Designing a minibinder against an actinomycete DUF1905 protein

The site on this DUF1905 domain-containing protein from Actinomycetes poses a mixed chemical problem. Aromatic side chains on its strands and loops lie among charged groups and glycine-rich stretches of backbone, so a binder has to cover greasy surface without stranding polar atoms away from water.

The target sequence: MAEFEVDAPLWLTDNGSWVFLSLPFDLADEIDDLTRGRQGGFGSVRVEVTLGPSTWRTSLFPAKAQETYVLPVKKAVRTAAGVAPGDVVHVRLRLVDA

The starting binder, a helical protein of 93 residues: QKNSERSRLFYLLANFDANSEDGKELLKDFIKVVENGDPSGFYKYLTKKEREAFAEFIKKKRKEFKQEMKIYSPEEVLEDFIEGFALYLDQNQ

Structure prediction before any mutation:
């Protein structure tokens, strides 16, 4: 399955509940093309992500305000990589099937 | 410094462990809401403001969560829900 690399800043939701990064628009369009008809119930796309020392499975979510997919980056991953909201991180994404 | 407006749900998210008693209880309550459609079983994790948003979110997404539970483990679906709900709150409030 296809793999992608992204450099993007982590951002914190306004209420401080969760941390995401936003995919570049070109990559989001390519992912839409590759996953048409295989998306989850949210329009979400299952991925395997590598960030620093961590590799885990999660989903890309469509986000209206960002007009692209966003990737949630949970605390355990951020702690292991020593990163925080505002930091630009490098991630590798692999599209996965359930 | 107490954050009475911050929901217990997002605290549990930050420290989620499916093998802990808190994690197992959270998972059990989530599965029940998806199966029966009654959001009130999850309200103990939520502030009053969040309860209204949660009820609306579940009403719109319950069918999708049920379908995902046929494919993924309940733990994976719960994590997806939590992250999706966090995003929903950010985008709609």
């Amino acid at each position: 399955m296809a793999e992608f690399e992204v450099d993007a800043p982590l951002w914190l939701t306004d209420n401080g509940s969760w941390v995401f990064l936003s995919l570049p628009f070109d990559l989001a369009d390519e992912i839409d093309d590759l996953t048409r008809g295989r998306q989850g119930g949210f329009g979400s796309v299952r991925v395997e992500v590598t960030l620093g020392p961590s590799t885990w499975r999660t989903s890309l979510f469509p986000a209206k305000a960002q007009e692209t997919y966003v990737l949630p980056v949970k605390k355990a991953v951020r702690t292991a990589a020593g990163v925080a909201p505002g930091d630009v991180v490098h991630v590798r994404l692999r599209l996965v099937d359930a | 410094q107490k954050n009475s407006e911050r929901s217990r749900l997002f605290y549990l998210l930050a420290n989620f462990d499916a093998n802990s008693e808190d994690g197992k209880e959270l998972l059990k309550d989530f599965i029940k809401v998806v199966e029966n459609g009654d959001p009130s079983g999850f309200y103990k994790y939520l502030t009053k403001k969040e309860r209204e948003a949660f009820a609306e979110f579940i009403k719109k997404k319950r069918k999708e969560f049920k379908q995902e539970m046929k494919i993924y483990s309940p733990e994976e679906v719960l994590e997806d829900f939590i992250e999706g709900f966090a995003l929903y709150l950010d985008q709609n409030q």

The structures here are all predicted, and every verdict on binding is computed from their interfaces rather than measured. Each step edits the current lead and is compared with it.

Step 1. The edits are A to E at position 14, in helix 1, and E to D at position 68, in helix 4. Computed binding goes up, and this design becomes the current lead. The alanine had no consistent partner, whereas E14 reaches the target's W18 and K75, plausibly offering methylenes to the ring and negative charge near the lysine. Position 68 only grazes the target's F42 either way. Contacts point toward E14, but neither edit is tested alone.

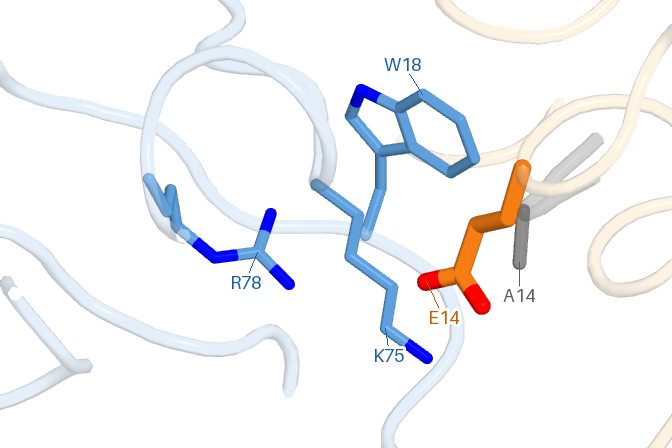
A to E at position 14 beside the target's W18, K75 and R78, with the old side chain gray, the new one orange and target residues blue. Each close-up shows one of several predicted models, with close polar atoms joined by dashes; some don't hold up in repeat predictions, and the text doesn't count them.

Step 2. F to Y at position 10, in helix 1, comes with Q to E at position 91, in helix 5. Predicted affinity is lower, and both are dropped. Either ring rests on the target's S17 and W18. E91 keeps the glutamine's hydrogen bonds to the target backbone at K64 and A65 but loses the one to Q66. This pairing cannot show which edit is responsible.

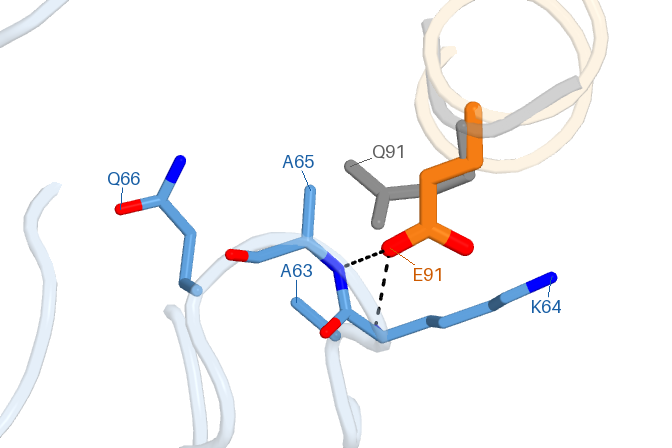
Q to E at position 91, with the target's A63, K64, A65 and Q66.

Step 3. F to Y at position 10 is made alone. The modelled interaction gets weaker, so phenylalanine stays. The tyrosine holds the target's S17 but leaves W18, as does the binder's E14. The added hydroxyl may be awkward to accommodate here.

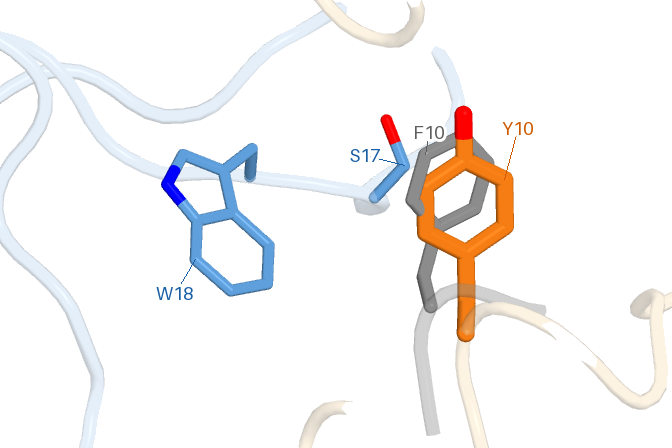
F to Y at position 10, with the target's S17 and W18.

Step 4. K to Y at position 61, in helix 4, is expected to help and is carried forward. The lysine only brushed the target's F42, while the tyrosine packs against it. A flat ring probably covers that phenylalanine better than a flexible, charged chain does. The binder's E83 also gains a hydrogen bond to the target's W18.

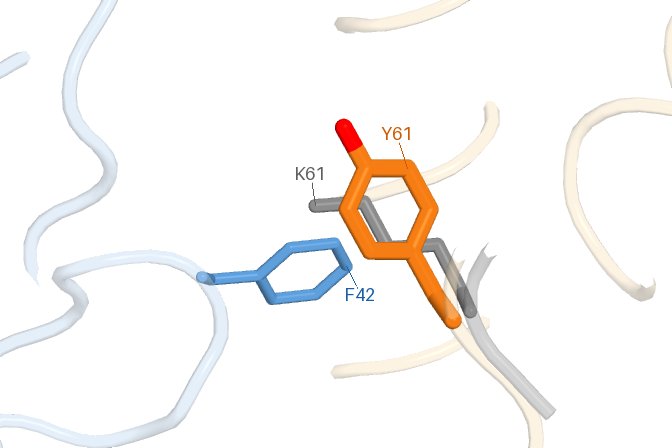
K to Y at position 61, with the target's F42.

Step 5. Helix 5 takes L to I at position 87 and D to N at position 90. Computed binding goes down, and neither is kept. Isoleucine, which branches closer to the backbone, retains the target's F20, A63 and V70 but misses F61. Asparagine preserves the aspartate's contacts with the target's T13 and D14 while removing a like charge beside D14. That relief looks favorable, which casts suspicion on isoleucine without proving the case.

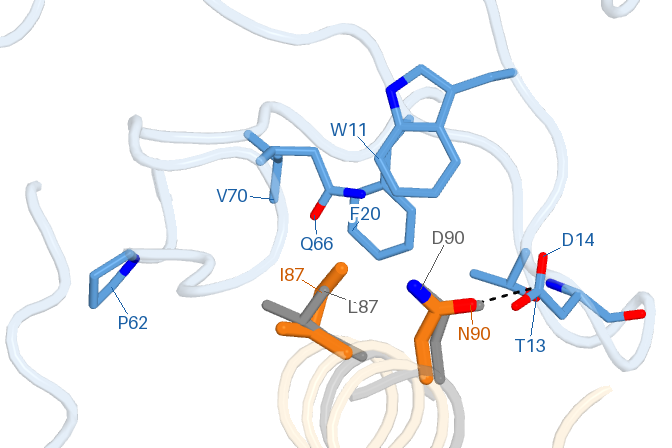
L to I at position 87 and D to N at position 90, with target residues including T13, D14, F20 and V70.

Step 6. With E to Y at position 14 and E to N at position 79, in helix 5, predicted affinity is far lower. The current lead stands. Y14 still meets the target's K75 but no longer W18, and N79 trades a salt bridge with the target's K74 for a glancing touch on T58. Removing two acids near target lysines is a plausible cause, though their shares cannot be separated.

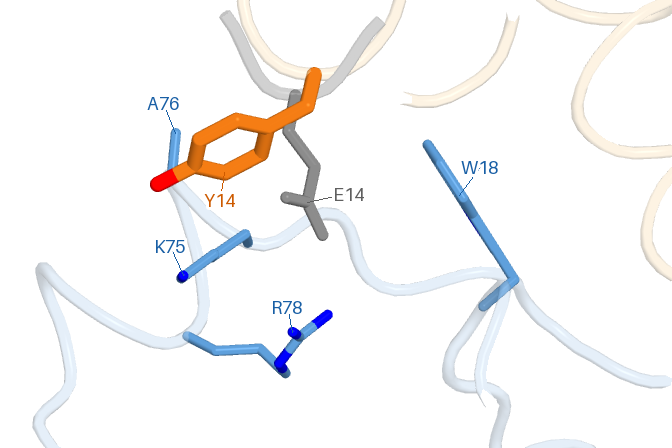
E to Y at position 14, with the target's W18, K75, A76 and R78.

Step 7. E to N at position 83, in helix 5, is expected to hurt and is set aside. Asparagine still hydrogen-bonds to the target's W18 and lies against F61 and P72, but it stops packing on the tryptophan. Glutamate's extra length seems to matter, and its charge may too.

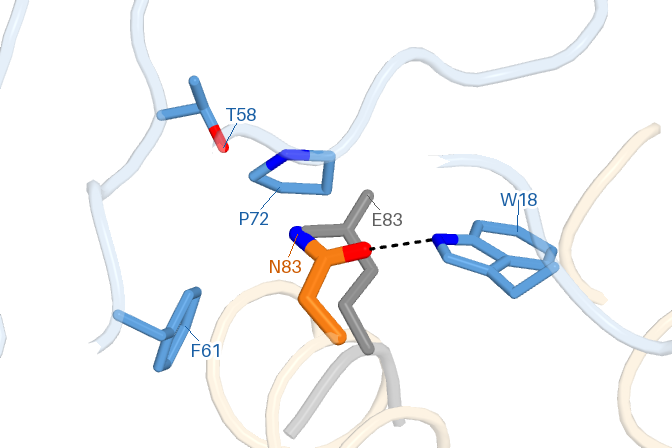
E to N at position 83, with the target's W18, T58, F61 and P72.

Step 8. The edits are D to E at position 90 and Q to H at position 91. The modelled interaction weakens, leaving the current lead in place. E90 extends to the target's W11 but still sets a negative charge beside D14. Histidine retains only A63 on the target, giving up the hydrogen bonds to Q66 and the backbone of K64 and A65. Those losses may outweigh the added reach.

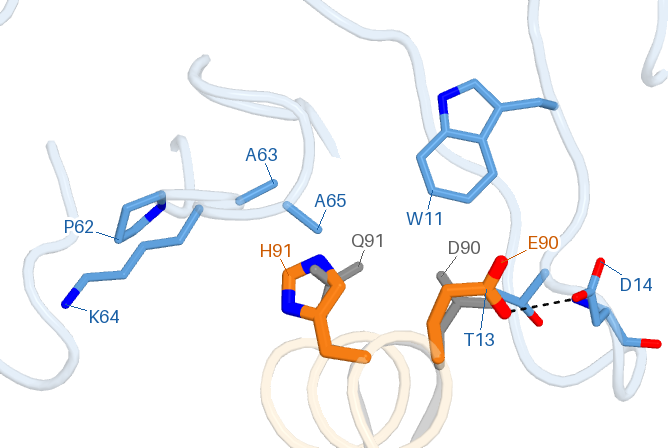
D to E at position 90 and Q to H at position 91, with target residues including W11, D14, A63, K64 and A65.

Step 9. G to A at position 84, in helix 5, joins D to Q at position 90. Predicted affinity is higher, and both enter the current lead. Glycine scarcely met the target's F61, whereas alanine's methyl fits against both F61 and F42; alanine also generally favors a helix. Q90 reaches the target's W11, keeps the backbone bond to D14 and replaces the charge repulsion with a further hydrogen bond to that residue. Either edit, or both, could supply the gain.

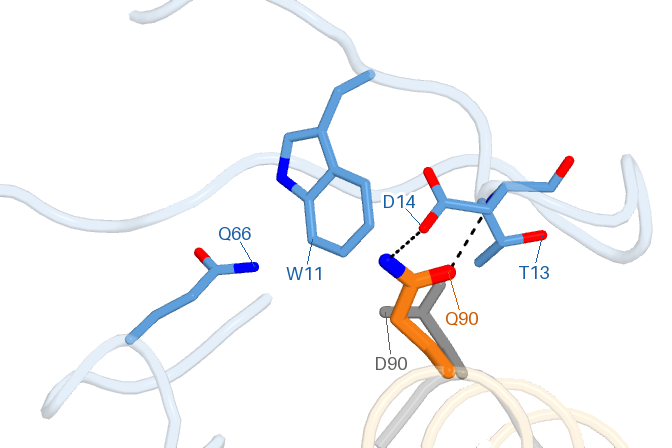
D to Q at position 90, with the target's W11, T13, D14 and Q66.

Step 10. L to R at position 87 sends computed binding sharply down and is discarded. Leucine sat against the target's A63 and V70. With arginine, the binder has no reliably predicted placement, so new contacts cannot be described. A long, charged side chain is presumably a poor match for this nonpolar patch.

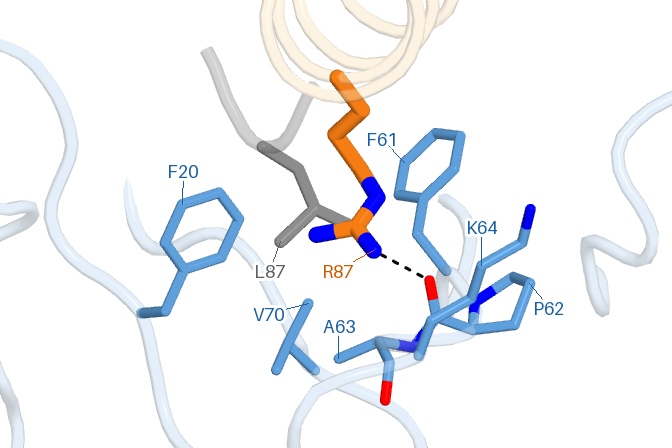
L to R at position 87, with target residues including F20, F61, A63 and V70.

Step 11. After I to K at position 71, in helix 4, the modelled interaction gets stronger, and the edit is kept. Isoleucine had no lasting contact in the current lead, while lysine reaches the target's last residue, A98. Attraction to the chain's terminal carboxylate is conceivable, but only packing is seen.

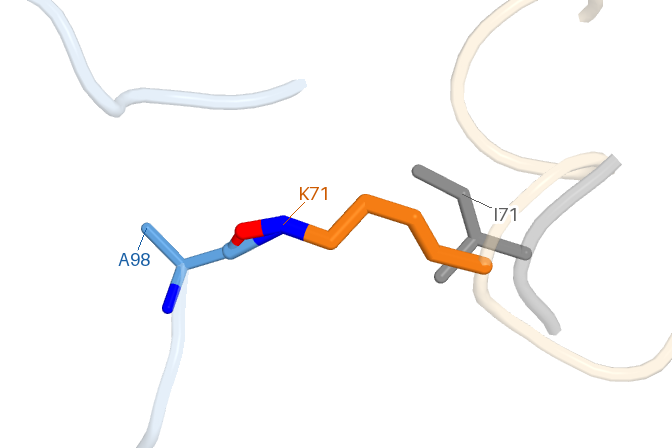
I to K at position 71, with the target's A98.

Step 12. F to Y at position 10 is paired with K to E at position 60, in helix 4. Together they are expected to hurt, and neither is adopted. Position 60 makes no regular target contact with either charge. Y10 keeps the target's S17 and W18, but the binder's E14 loses W18, as in step 3. That makes tyrosine the likelier cause.

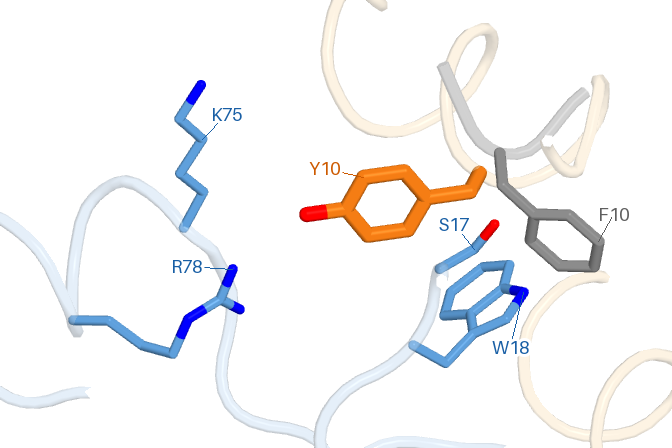
F to Y at position 10, with the target's S17, W18, K75 and R78.

Step 13. E to N at position 83 and A to G at position 86, both in helix 5, give lower predicted affinity. The current lead is unchanged. N83 gains a hydrogen bond to the target's W18 but again stops packing on it, and the binder's L13 and E14 also lose that ring. Glycine gives up alanine's contact with the target's F20 and may loosen the helix.

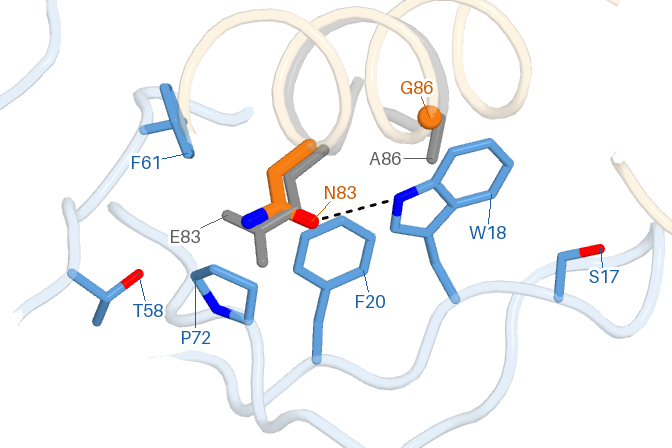
E to N at position 83 and A to G at position 86, with target residues including W18, F20, F61 and P72.

Step 14. R to L at position 6, in a binder loop, accompanies A to G at position 86. Computed binding falls, so both are left behind. Leucine still touches the target's S17 but loses G16 and arginine's hydrogen bond to the S17 backbone, which a hydrocarbon side chain cannot make. G86 again loses the target's F20. Either loss could contribute.

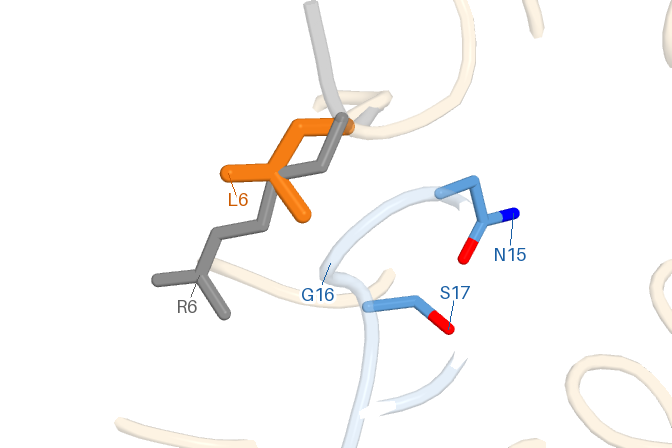
R to L at position 6, with the target's N15, G16 and S17.

Step 15. Q to E at position 91, made alone, leaves predicted affinity about the same, and glutamine stays. Glutamate keeps the target's A63 and the backbone bond to K64, adding packing on K64 and A65 and a backbone bond to A65. These extra contacts bring no evident gain. The result suggests that tyrosine drove the loss in step 2, although the current lead has since changed.

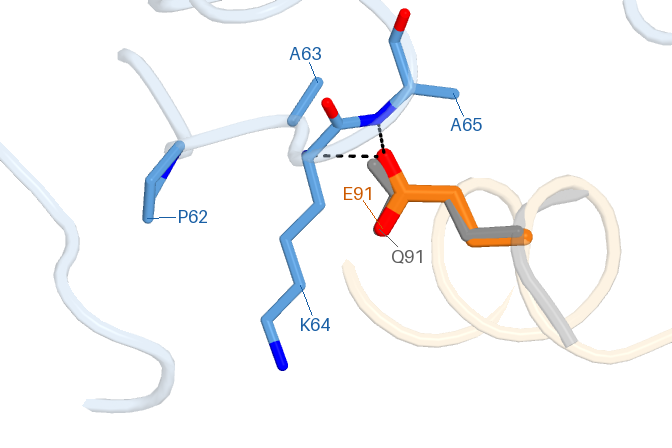
Q to E at position 91, with the target's P62, A63, K64 and A65.

Step 16. F to Y at position 10 is made alone on the current lead. The modelled interaction is weaker, and the edit is not kept. Both rings contact the target's S17 and W18, so their own contacts do not explain the result. The binder's E14 loses W18 and its L87 loses the target's A63 while other contacts form, hinting at a shift in how the binder sits.

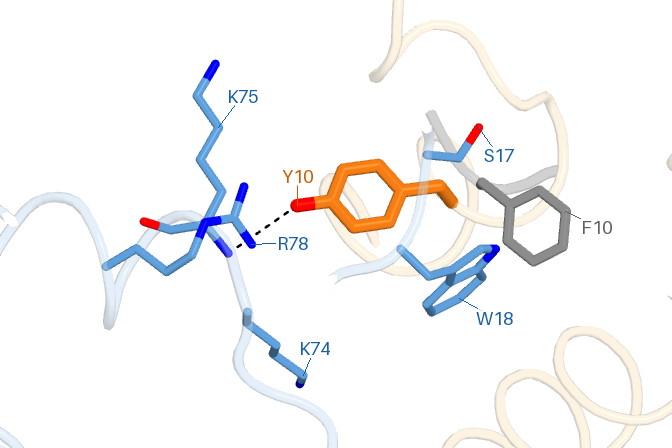
F to Y at position 10, with the target's S17, W18, K74, K75 and R78.

The best design overall comes from step 11 and carries E14, Y61, D68, K71, A84 and Q90. Its predicted binding is far stronger than the starting binder's, and its interface is modelled with confidence.

The final sequence: QKNSERSRLFYLLENFDANSEDGKELLKDFIKVVENGDPSGFYKYLTKKEREAFAEFIKKYRKEFKQDMKKYSPEEVLEDFIEAFALYLQQNQ

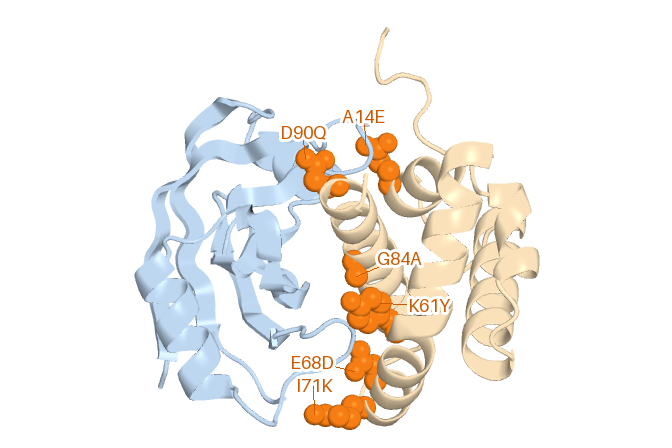
The whole final complex, with the target pale blue, the binder pale orange and side chains that differ from the start as orange spheres.

The predictions favor a binder that covers this target's aromatic residues closely. The target's F42 is met by the binder's F57, Y61, F65 and Y88, with direct support for a ring at position 61. The target's W18 is met by F10, L13, E14 and E83, where phenylalanine is preferred at 10 and the longer, charged glutamate at 83. Binder helix 5 supplies compact nonpolar side chains: A84 against the target's F42 and F61, A86 against F20, and L87 against A63 and V70.

Around these patches, the models favor complementary polar groups. The binder's E76 and D80, never edited, pair with the target's R46, and acids at 14 and 79 appear suited to the target's K75 and K74. Lysine is favored at 71, while position 91 accepts glutamine or glutamate. Glutamine at 90 beside the target's D14 and arginine at 6 beside its S17 are supported only by paired edits.

The predictions argue against tyrosine at binder position 10, asparagine at 83 and especially arginine at 87, and against replacing the acids at 14 and 79 together. Glycine at 86, isoleucine at 87 and histidine at 91 are also suspect, though none is tested alone.